# Side-chain substitutions in a minibinder against a type III restriction enzyme

The surface covered by the binder, on a bacterial type III restriction enzyme, comprised one face of a helix, several neighbouring strands and their adjoining loops. It combined aromatic and aliphatic side chains with lysines and arginines. All structures and effects described here were computed, and none was confirmed by experiment.

Target sequence: MNNWEAKVINEIANLDNILFWHKIVERKGFCINGCINHYPDFLIRTKNDNTLLVEAKGDDRDNSDSARKLKMGRAWAAKAGNAFRYFMVFDGKEVEGAYRLEELLKVVGGL

Starting binder, 68 residues in four helices: QLSLSSFLKGNIYALVAIQFLNTDFDMPEEEAVSNFREFLKELGVSEEISEKAISLYRELLREVRSDQ

Predicted structure:
Amino acid sequence: MNNWEAKVINEIANLDNILFWHKIVERKGFCINGCINHYPDFLIRTKNDNTLLVEAKGDDRDNSDSARKLKMGRAWAAKAGNAFRYFMVFDGKEVEGAYRLEELLKVVGGL
Amino acid sequence: QLSLSSFLKGNIYALVAIQFLNTDFDMPEEEAVSNFREFLKELGVSEEISEKAISLYRELLREVRSDQ
């Protein structure tokens, strides 16, 4: 876990409404079908039964891929409805549809 | 970890979210779906949950690829 990921989860875990969280560990080494190289960094459950998937990004070099993931994430959230949220949190440059940490904390704290 | 694995296997929305993070958006739909099906098999997801997850994944791929 890098310093940005650690900062993100430490701030979230200090919120009063967090029931539990897990670091989602990427598969290492061999991947039989080559499909799964990326997991969201964290799964978070709130006391109000919201489930949050959070991806912490410290480098915006891959902006076009991030934009397509965010578009799919928004479409996914519309289908998933009330209990599931997906967030992308950037350390630096603003990215459309993504959050800065302080903004994310306000949203997550109300869930 | 066992609790996290059990959660994922029963949750189509979580499964699809993980899949779209690993999607090559230039890949043909049926190849992307085939990769998802193999992922679901590796996890031991039931056929019923798998087909619902695949159906949702197709809908999302089509929406992302639409030029509206």

Substitutions refer to the binder, and each variant was made from and compared with the best design so far.

## 1. Positions 17 and 21

Isoleucine was put in place of Ala17, which touched target Trp76, and aspartate in place of Leu21, which lay against target His38, Tyr39, Pro40 and Tyr86. The pair was expected to reduce affinity. No reliable binding mode emerged; crowding or a buried charge may have been responsible.

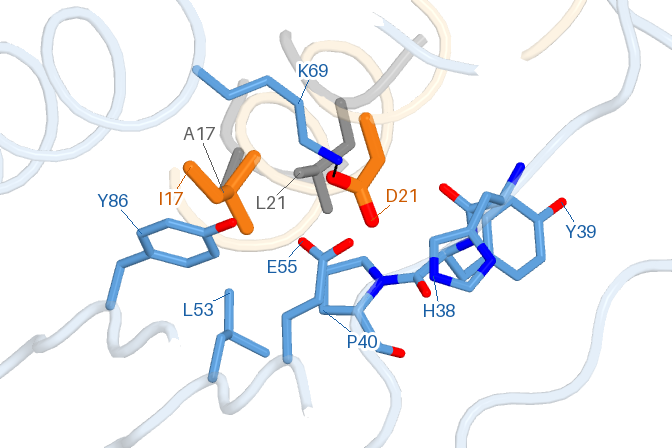
Ile17 and Asp21 near target Tyr39, Pro40 and Tyr86, with old side chains gray, new ones orange and target residues blue. Each close-up shows one of several predicted models, with close polar atoms joined by dashes; a bond that most other predictions lack is treated as absent in the text.

## 2. Positions 16 and 60

This variant had tyrosine in place of Val16 and methionine in place of Leu60, both originally touching target Trp76. It was expected to reduce affinity. Its placement was uncertain, perhaps because the ring or the longer chain fitted poorly.

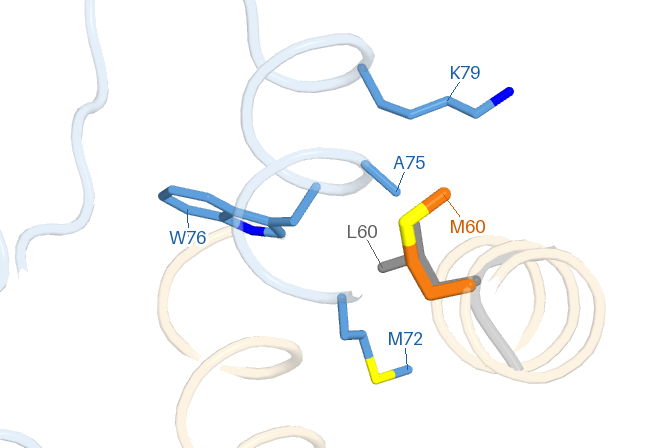
Methionine in place of Leu60, laid onto the earlier pose beside target Met72, Ala75, Trp76 and Lys79.

## 3. Positions 4 and 35

Asparagine in place of Leu4, which met target His22 and Leu43, accompanied leucine in place of Asn35, which lacked a steady contact. Affinity was expected to fall. The complex could not be modelled reliably, and an amide may have suited Leu4's nonpolar site poorly.

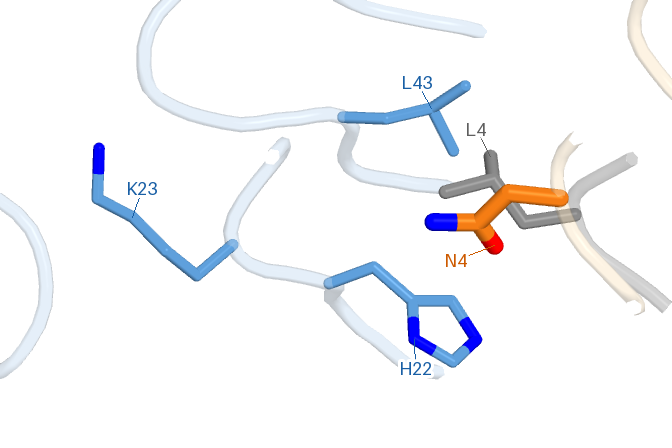
Asparagine in place of Leu4, laid onto the earlier pose beside target His22, Lys23 and Leu43.

## 4. Position 17

Glycine was introduced in place of Ala17, in the second helix against target Trp76. This was expected to enhance affinity greatly, and the variant became the best design so far.

Gly17 only grazed target Leu53 and Trp76, but the binder shifted. Its Phe7, Ile18 and Leu21 reached target Arg45, Ile24 and Met72, respectively, while its Tyr13 and Val16 stopped resting on Trp76. Although glycine usually destabilizes helices, removing the methyl group probably let this one seat more favorably.

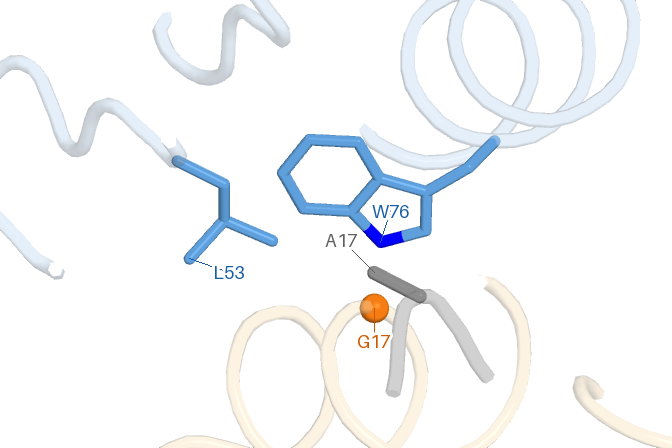
Glycine in place of Ala17, with target Leu53 and Trp76.

## 5. Positions 7 and 20

Leucine was put in place of Phe7, which touched target Phe20, Leu43 and Arg45, and methionine in place of the binder's own Phe20, which touched target Met72 and Trp76. The change was expected to reduce affinity sharply. Leu7 retained only target Phe20, and Met20 only target Met72, suggesting that one or both sites needed a broad ring.

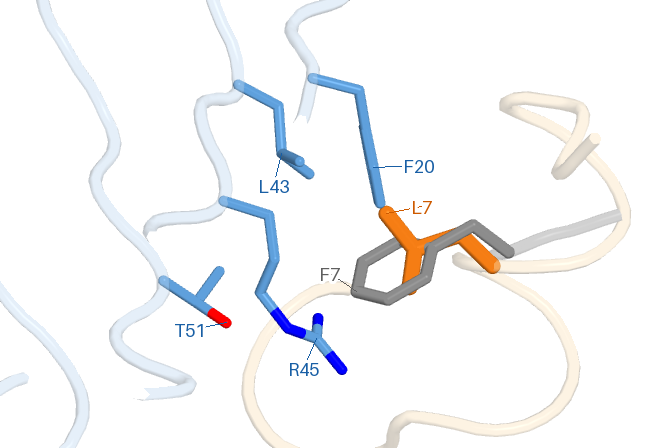
Leucine in place of Phe7, with target Phe20, Leu43, Arg45 and Thr51.

## 6. Positions 18 and 42

Methionine in place of Ile18, which met target Ile24, Tyr39 and Leu53, was combined with phenylalanine in place of Glu42, then without a steady partner. Together they were expected to reduce affinity. Phe42 reached target Arg27, but Met18 kept only Ile24; branched isoleucine may have filled the site better.

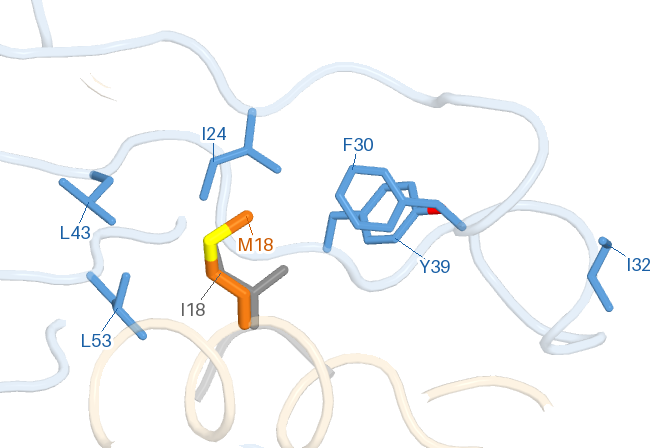
Methionine in place of Ile18, with target Ile24, Tyr39 and Leu53.

## 7. Positions 19 and 24

Neither outgoing residue had a steady contact when methionine was put in place of Gln19 and proline in place of the loop residue Asp24. The pair was expected to enhance affinity and was carried forward. Met19 met target Ile32, Pro24 met target Asn33 and Ile36, and binder Thr23 hydrogen-bonded to Asn33. Added nonpolar contact or a stiffer loop could explain the gain.

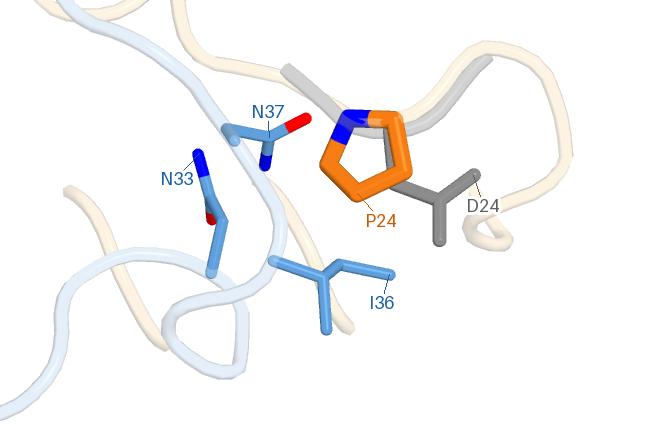
Proline in place of Asp24, with target Asn33, Ile36 and Asn37.

## 8. Positions 56 and 67

The fourth helix received methionine in place of Leu56, which touched target Lys79, and lysine in place of Asp67, which formed a salt bridge with target Lys71. Affinity was expected to remain similar, and neither was retained. Met56 additionally reached target Ala80, while a backbone hydrogen bond to Lys71 replaced the bridge. Gains and losses may have cancelled.

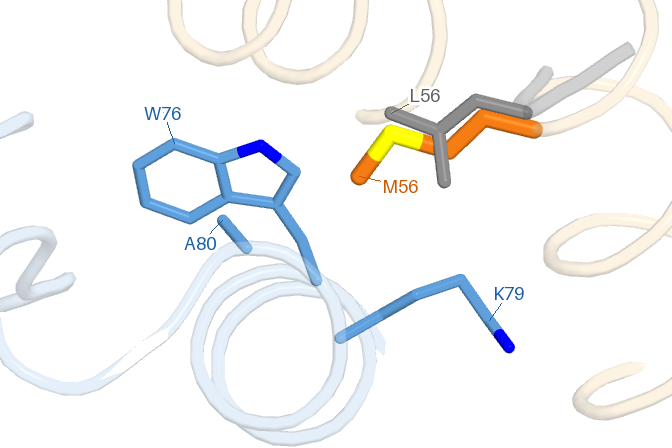
Methionine in place of Leu56, with target Trp76, Lys79 and Ala80.

## 9. Position 21

Tryptophan was tried in place of Leu21, then lying among target Pro40, Lys69, Met72 and Tyr86. This single substitution was expected to reduce affinity markedly. No dependable pose remained, suggesting that the indole was too bulky for the site.

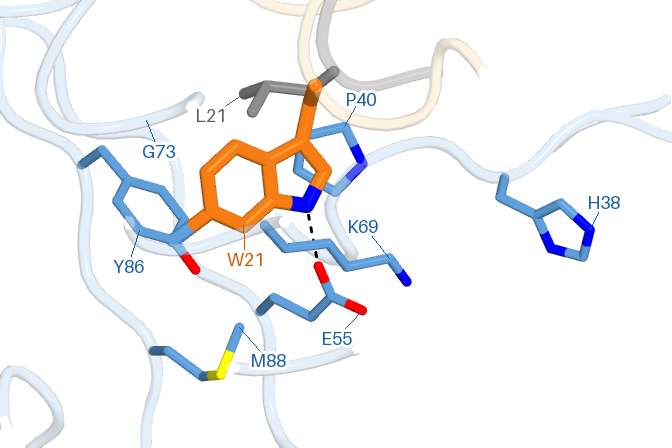
Tryptophan in place of Leu21, with target Pro40, Lys69 and Tyr86.

## 10. Positions 14 and 60

Valine in place of Ala14, which brushed target Leu43, Thr51 and Phe84, came with alanine in place of Leu60, which covered target Ala75, Trp76 and Lys79. A large reduction in affinity was expected. Val14 engaged Leu43 and Phe84, but Ala60 scarcely reached Lys79, and binder Ile18 left target Leu53. Lost packing probably outweighed the added contact.

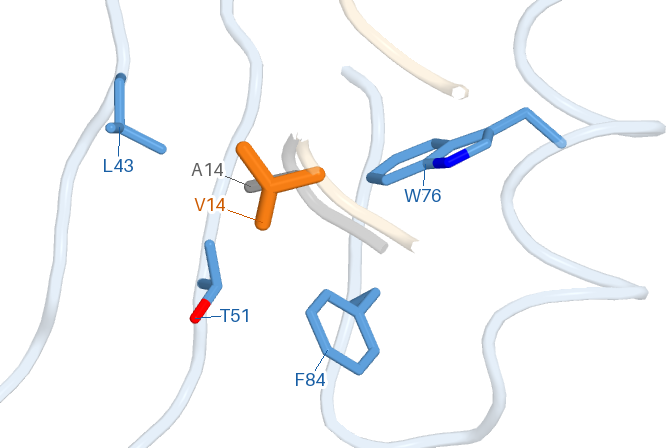
Valine in place of Ala14, with target Leu43, Thr51 and Phe84.

## 11. Positions 20 and 21

Leucine was put in place of Phe20, beside target Met72 and Trp76, and glutamine in place of Leu21, beside target Pro40, Lys69, Met72 and Tyr86. The variant was expected to reduce affinity. Gln21 hydrogen-bonded to Lys69 but lost Met72, and Leu20 lost Trp76. Polar bonds apparently did not repay the hydrophobic loss.

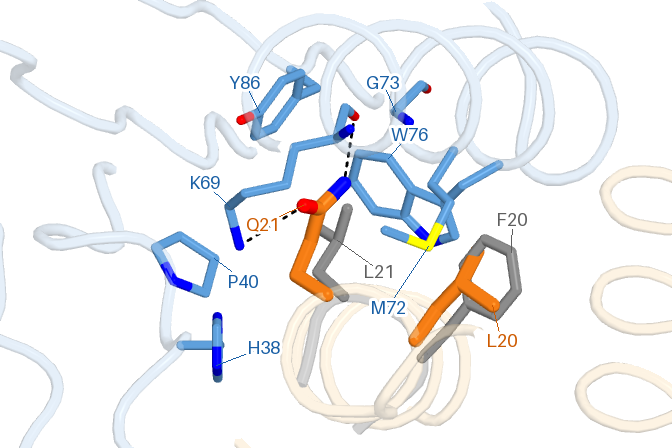
Leu20 and Gln21 in the binder, with target Lys69, Met72, Trp76 and Tyr86.

## 12. Positions 13 and 60

Tyr13 touched target Ala80 and Phe84 and made a backbone hydrogen bond with target Trp76, while Leu60 covered target Ala75, Trp76 and Lys79. Arginine in place of Tyr13, with glutamine in place of Leu60, was expected to reduce affinity severely. Arg13 preserved its predecessor's contacts, whereas Gln60 kept only Lys79, making position 60 the likelier cause.

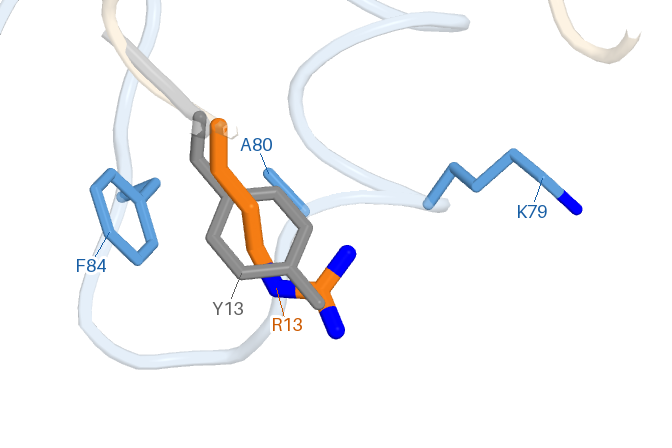
Arginine in place of Tyr13, with target Lys79, Ala80 and Phe84.

## 13. Position 42

Serine was put in place of Glu42, which lightly touched target Phe30. Affinity was expected to be essentially unchanged, and the substitution was not kept. Ser42 had no steady partner, consistent with a peripheral position. Hydrogen bonds from binder Asn22 and Thr23 to target Asn33 also disappeared, at little apparent cost.

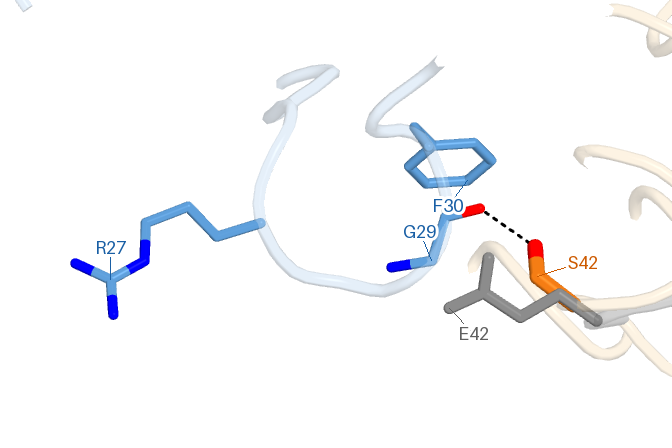
Serine in place of Glu42, with target Arg27, Gly29 and Phe30.

## 14. Positions 22 and 25

Alanine in place of Asn22, which hydrogen-bonded with target Asn33 and the backbone of target His38 and Tyr39, was paired with proline in place of Phe25, which touched target Arg68. Affinity was expected to rise, and both were adopted. Ala22 rested against His38 and Tyr39, and Pro25 kept Arg68. The contacts did not explain the gain, though alanine's helix preference or proline's rigidity may have helped.

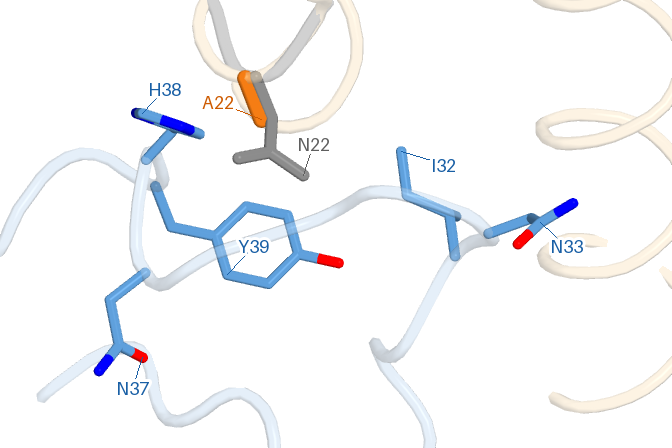
Alanine in place of Asn22, with target Asn33, His38 and Tyr39.

## 15. Positions 7 and 22

Methionine was put in place of Phe7, which met target Phe20, Leu43, Arg45 and Thr51, and isoleucine in place of Ala22, which met target His38 and Tyr39. These substitutions were expected to reduce affinity greatly. Docking became uncertain, possibly through loss of the ring or crowding at position 22.

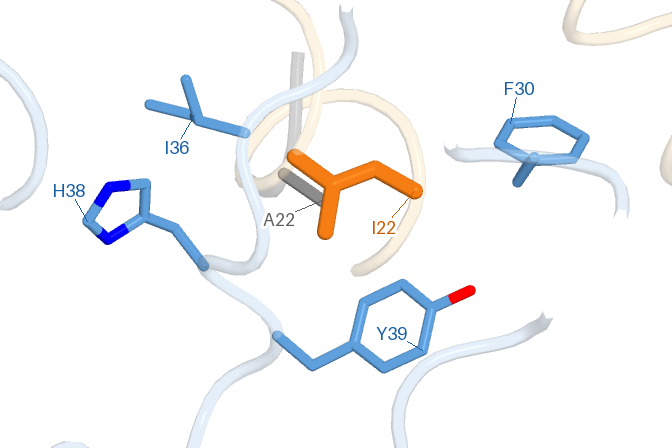
Isoleucine in place of Ala22, with target His38 and Tyr39.

## 16. Positions 21 and 35

Tyrosine in place of Leu21, among target Pro40, Met72 and Tyr86, accompanied valine in place of Asn35, which skimmed target Ile32 and Asn33. A steep fall in affinity was expected. Tyr21 reached target Tyr39 and Glu55 and hydrogen-bonded to Tyr86, but lost Met72. Val35 just brushed target Phe30, which binder Leu4 and Leu8 no longer touched. The larger ring may have displaced the binder.

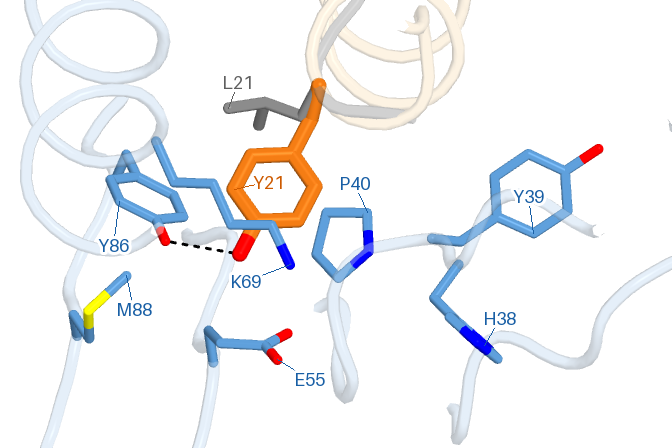
Tyrosine in place of Leu21, with target Tyr39, Pro40, Glu55 and Tyr86.

## 17. Positions 17 and 18

Glutamate was put in place of Gly17, near target Leu53 and Trp76, and leucine in place of Ile18, against target Ile24, Tyr39 and Leu53. The pair was expected to reduce affinity substantially. No trustworthy complex resulted, plausibly because a charged side chain entered a tight, nonpolar space.

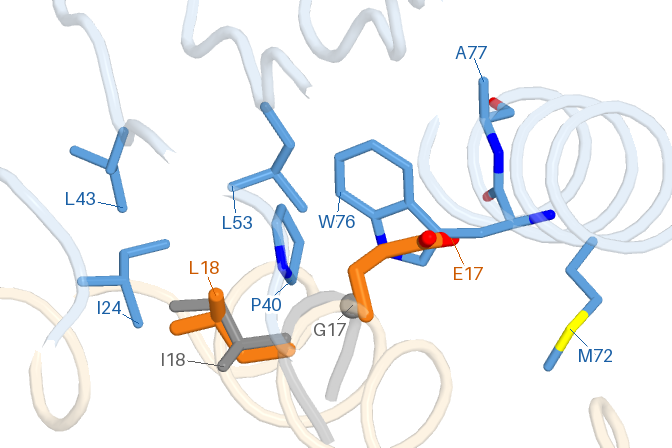
Glu17 and Leu18, laid onto the earlier pose beside target Ile24, Leu53 and Trp76.

## 18. Positions 21 and 59

Lysine in place of Leu21, among target Pro40, Met72 and Tyr86, was combined with arginine in place of Glu59, a salt-bridge partner of target Lys79. Affinity was expected to drop sharply. The binding mode was unresolved; either new positive charge could have been repelled by the target's lysines.

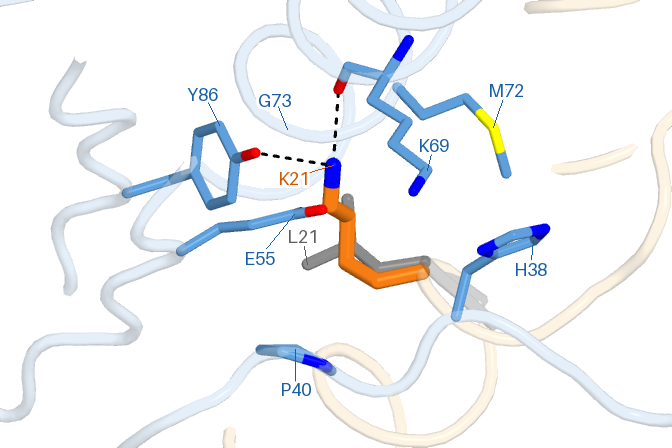
Lysine in place of Leu21, with target Pro40, Lys69, Met72 and Tyr86.

## 19. Position 27

Phenylalanine was put in place of Met27, a loop residue with no steady target contact. It was expected to reduce affinity greatly. The binder could no longer be placed reliably, which the contacts did not explain; its own loop may have been disturbed.

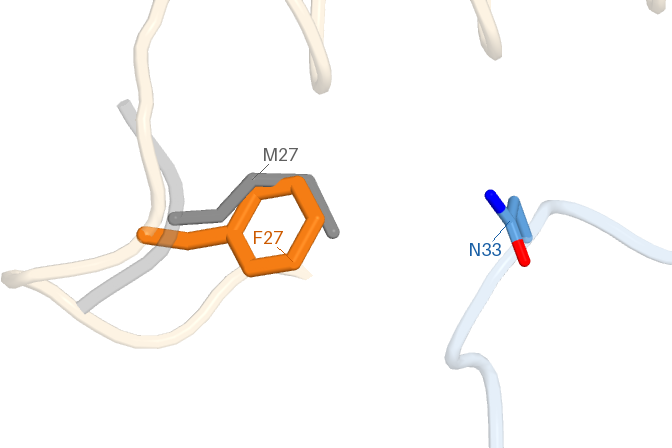
Phenylalanine in place of Met27, laid onto the earlier pose near target Asn33.

## The resulting design and the target's preferences

The best design overall was variant 14, carrying Gly17, Met19, Ala22, Pro24 and Pro25. Its interface was modelled with confidence, and it was expected to enhance affinity greatly over the start.

Final sequence: QLSLSSFLKGNIYALVGIMFLATPPDMPEEEAVSNFREFLKELGVSEEISEKAISLYRELLREVRSDQ

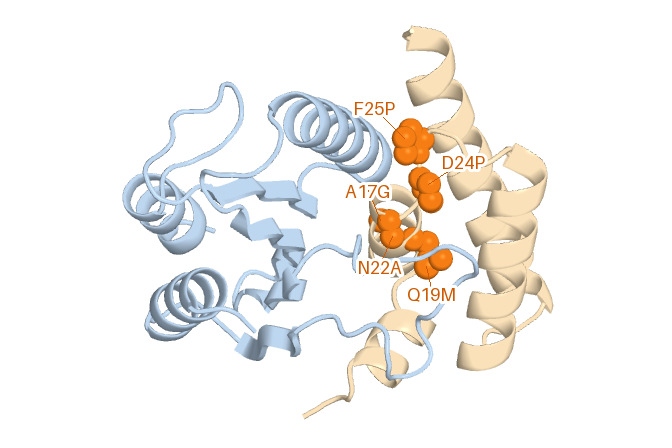
The final complex, with the target pale blue, the binder pale orange and side chains differing from the start as orange spheres.

The predictions favored a closely fitted, largely hydrophobic interface. The clearest evidence supported binder glycine at 17, facing target Leu53 and Trp76, and leucine over tryptophan at 21, among target Pro40, Met72 and Tyr86.

The other interface preferences rested on paired substitutions and were less certain. They included phenylalanine at binder positions 7 and 20, facing the target's strands and helix respectively, Leu4 against target His22 and Leu43, Ile18 against target Ile24, Tyr39 and Leu53, and Leu60 against target Trp76. Small Ala22 and the loop prolines arrived with predicted gains, although Pro24, like Met19, kept no steady contact in the final model. Binder Glu59 and Glu63 complemented target Lys79, while position 42 tolerated serine.

The predictions argued against bulk or charge at binder positions 17 and 21, a large side chain at 22, phenylalanine at 27, and trading well-fitted hydrophobic contacts for hydrogen bonds.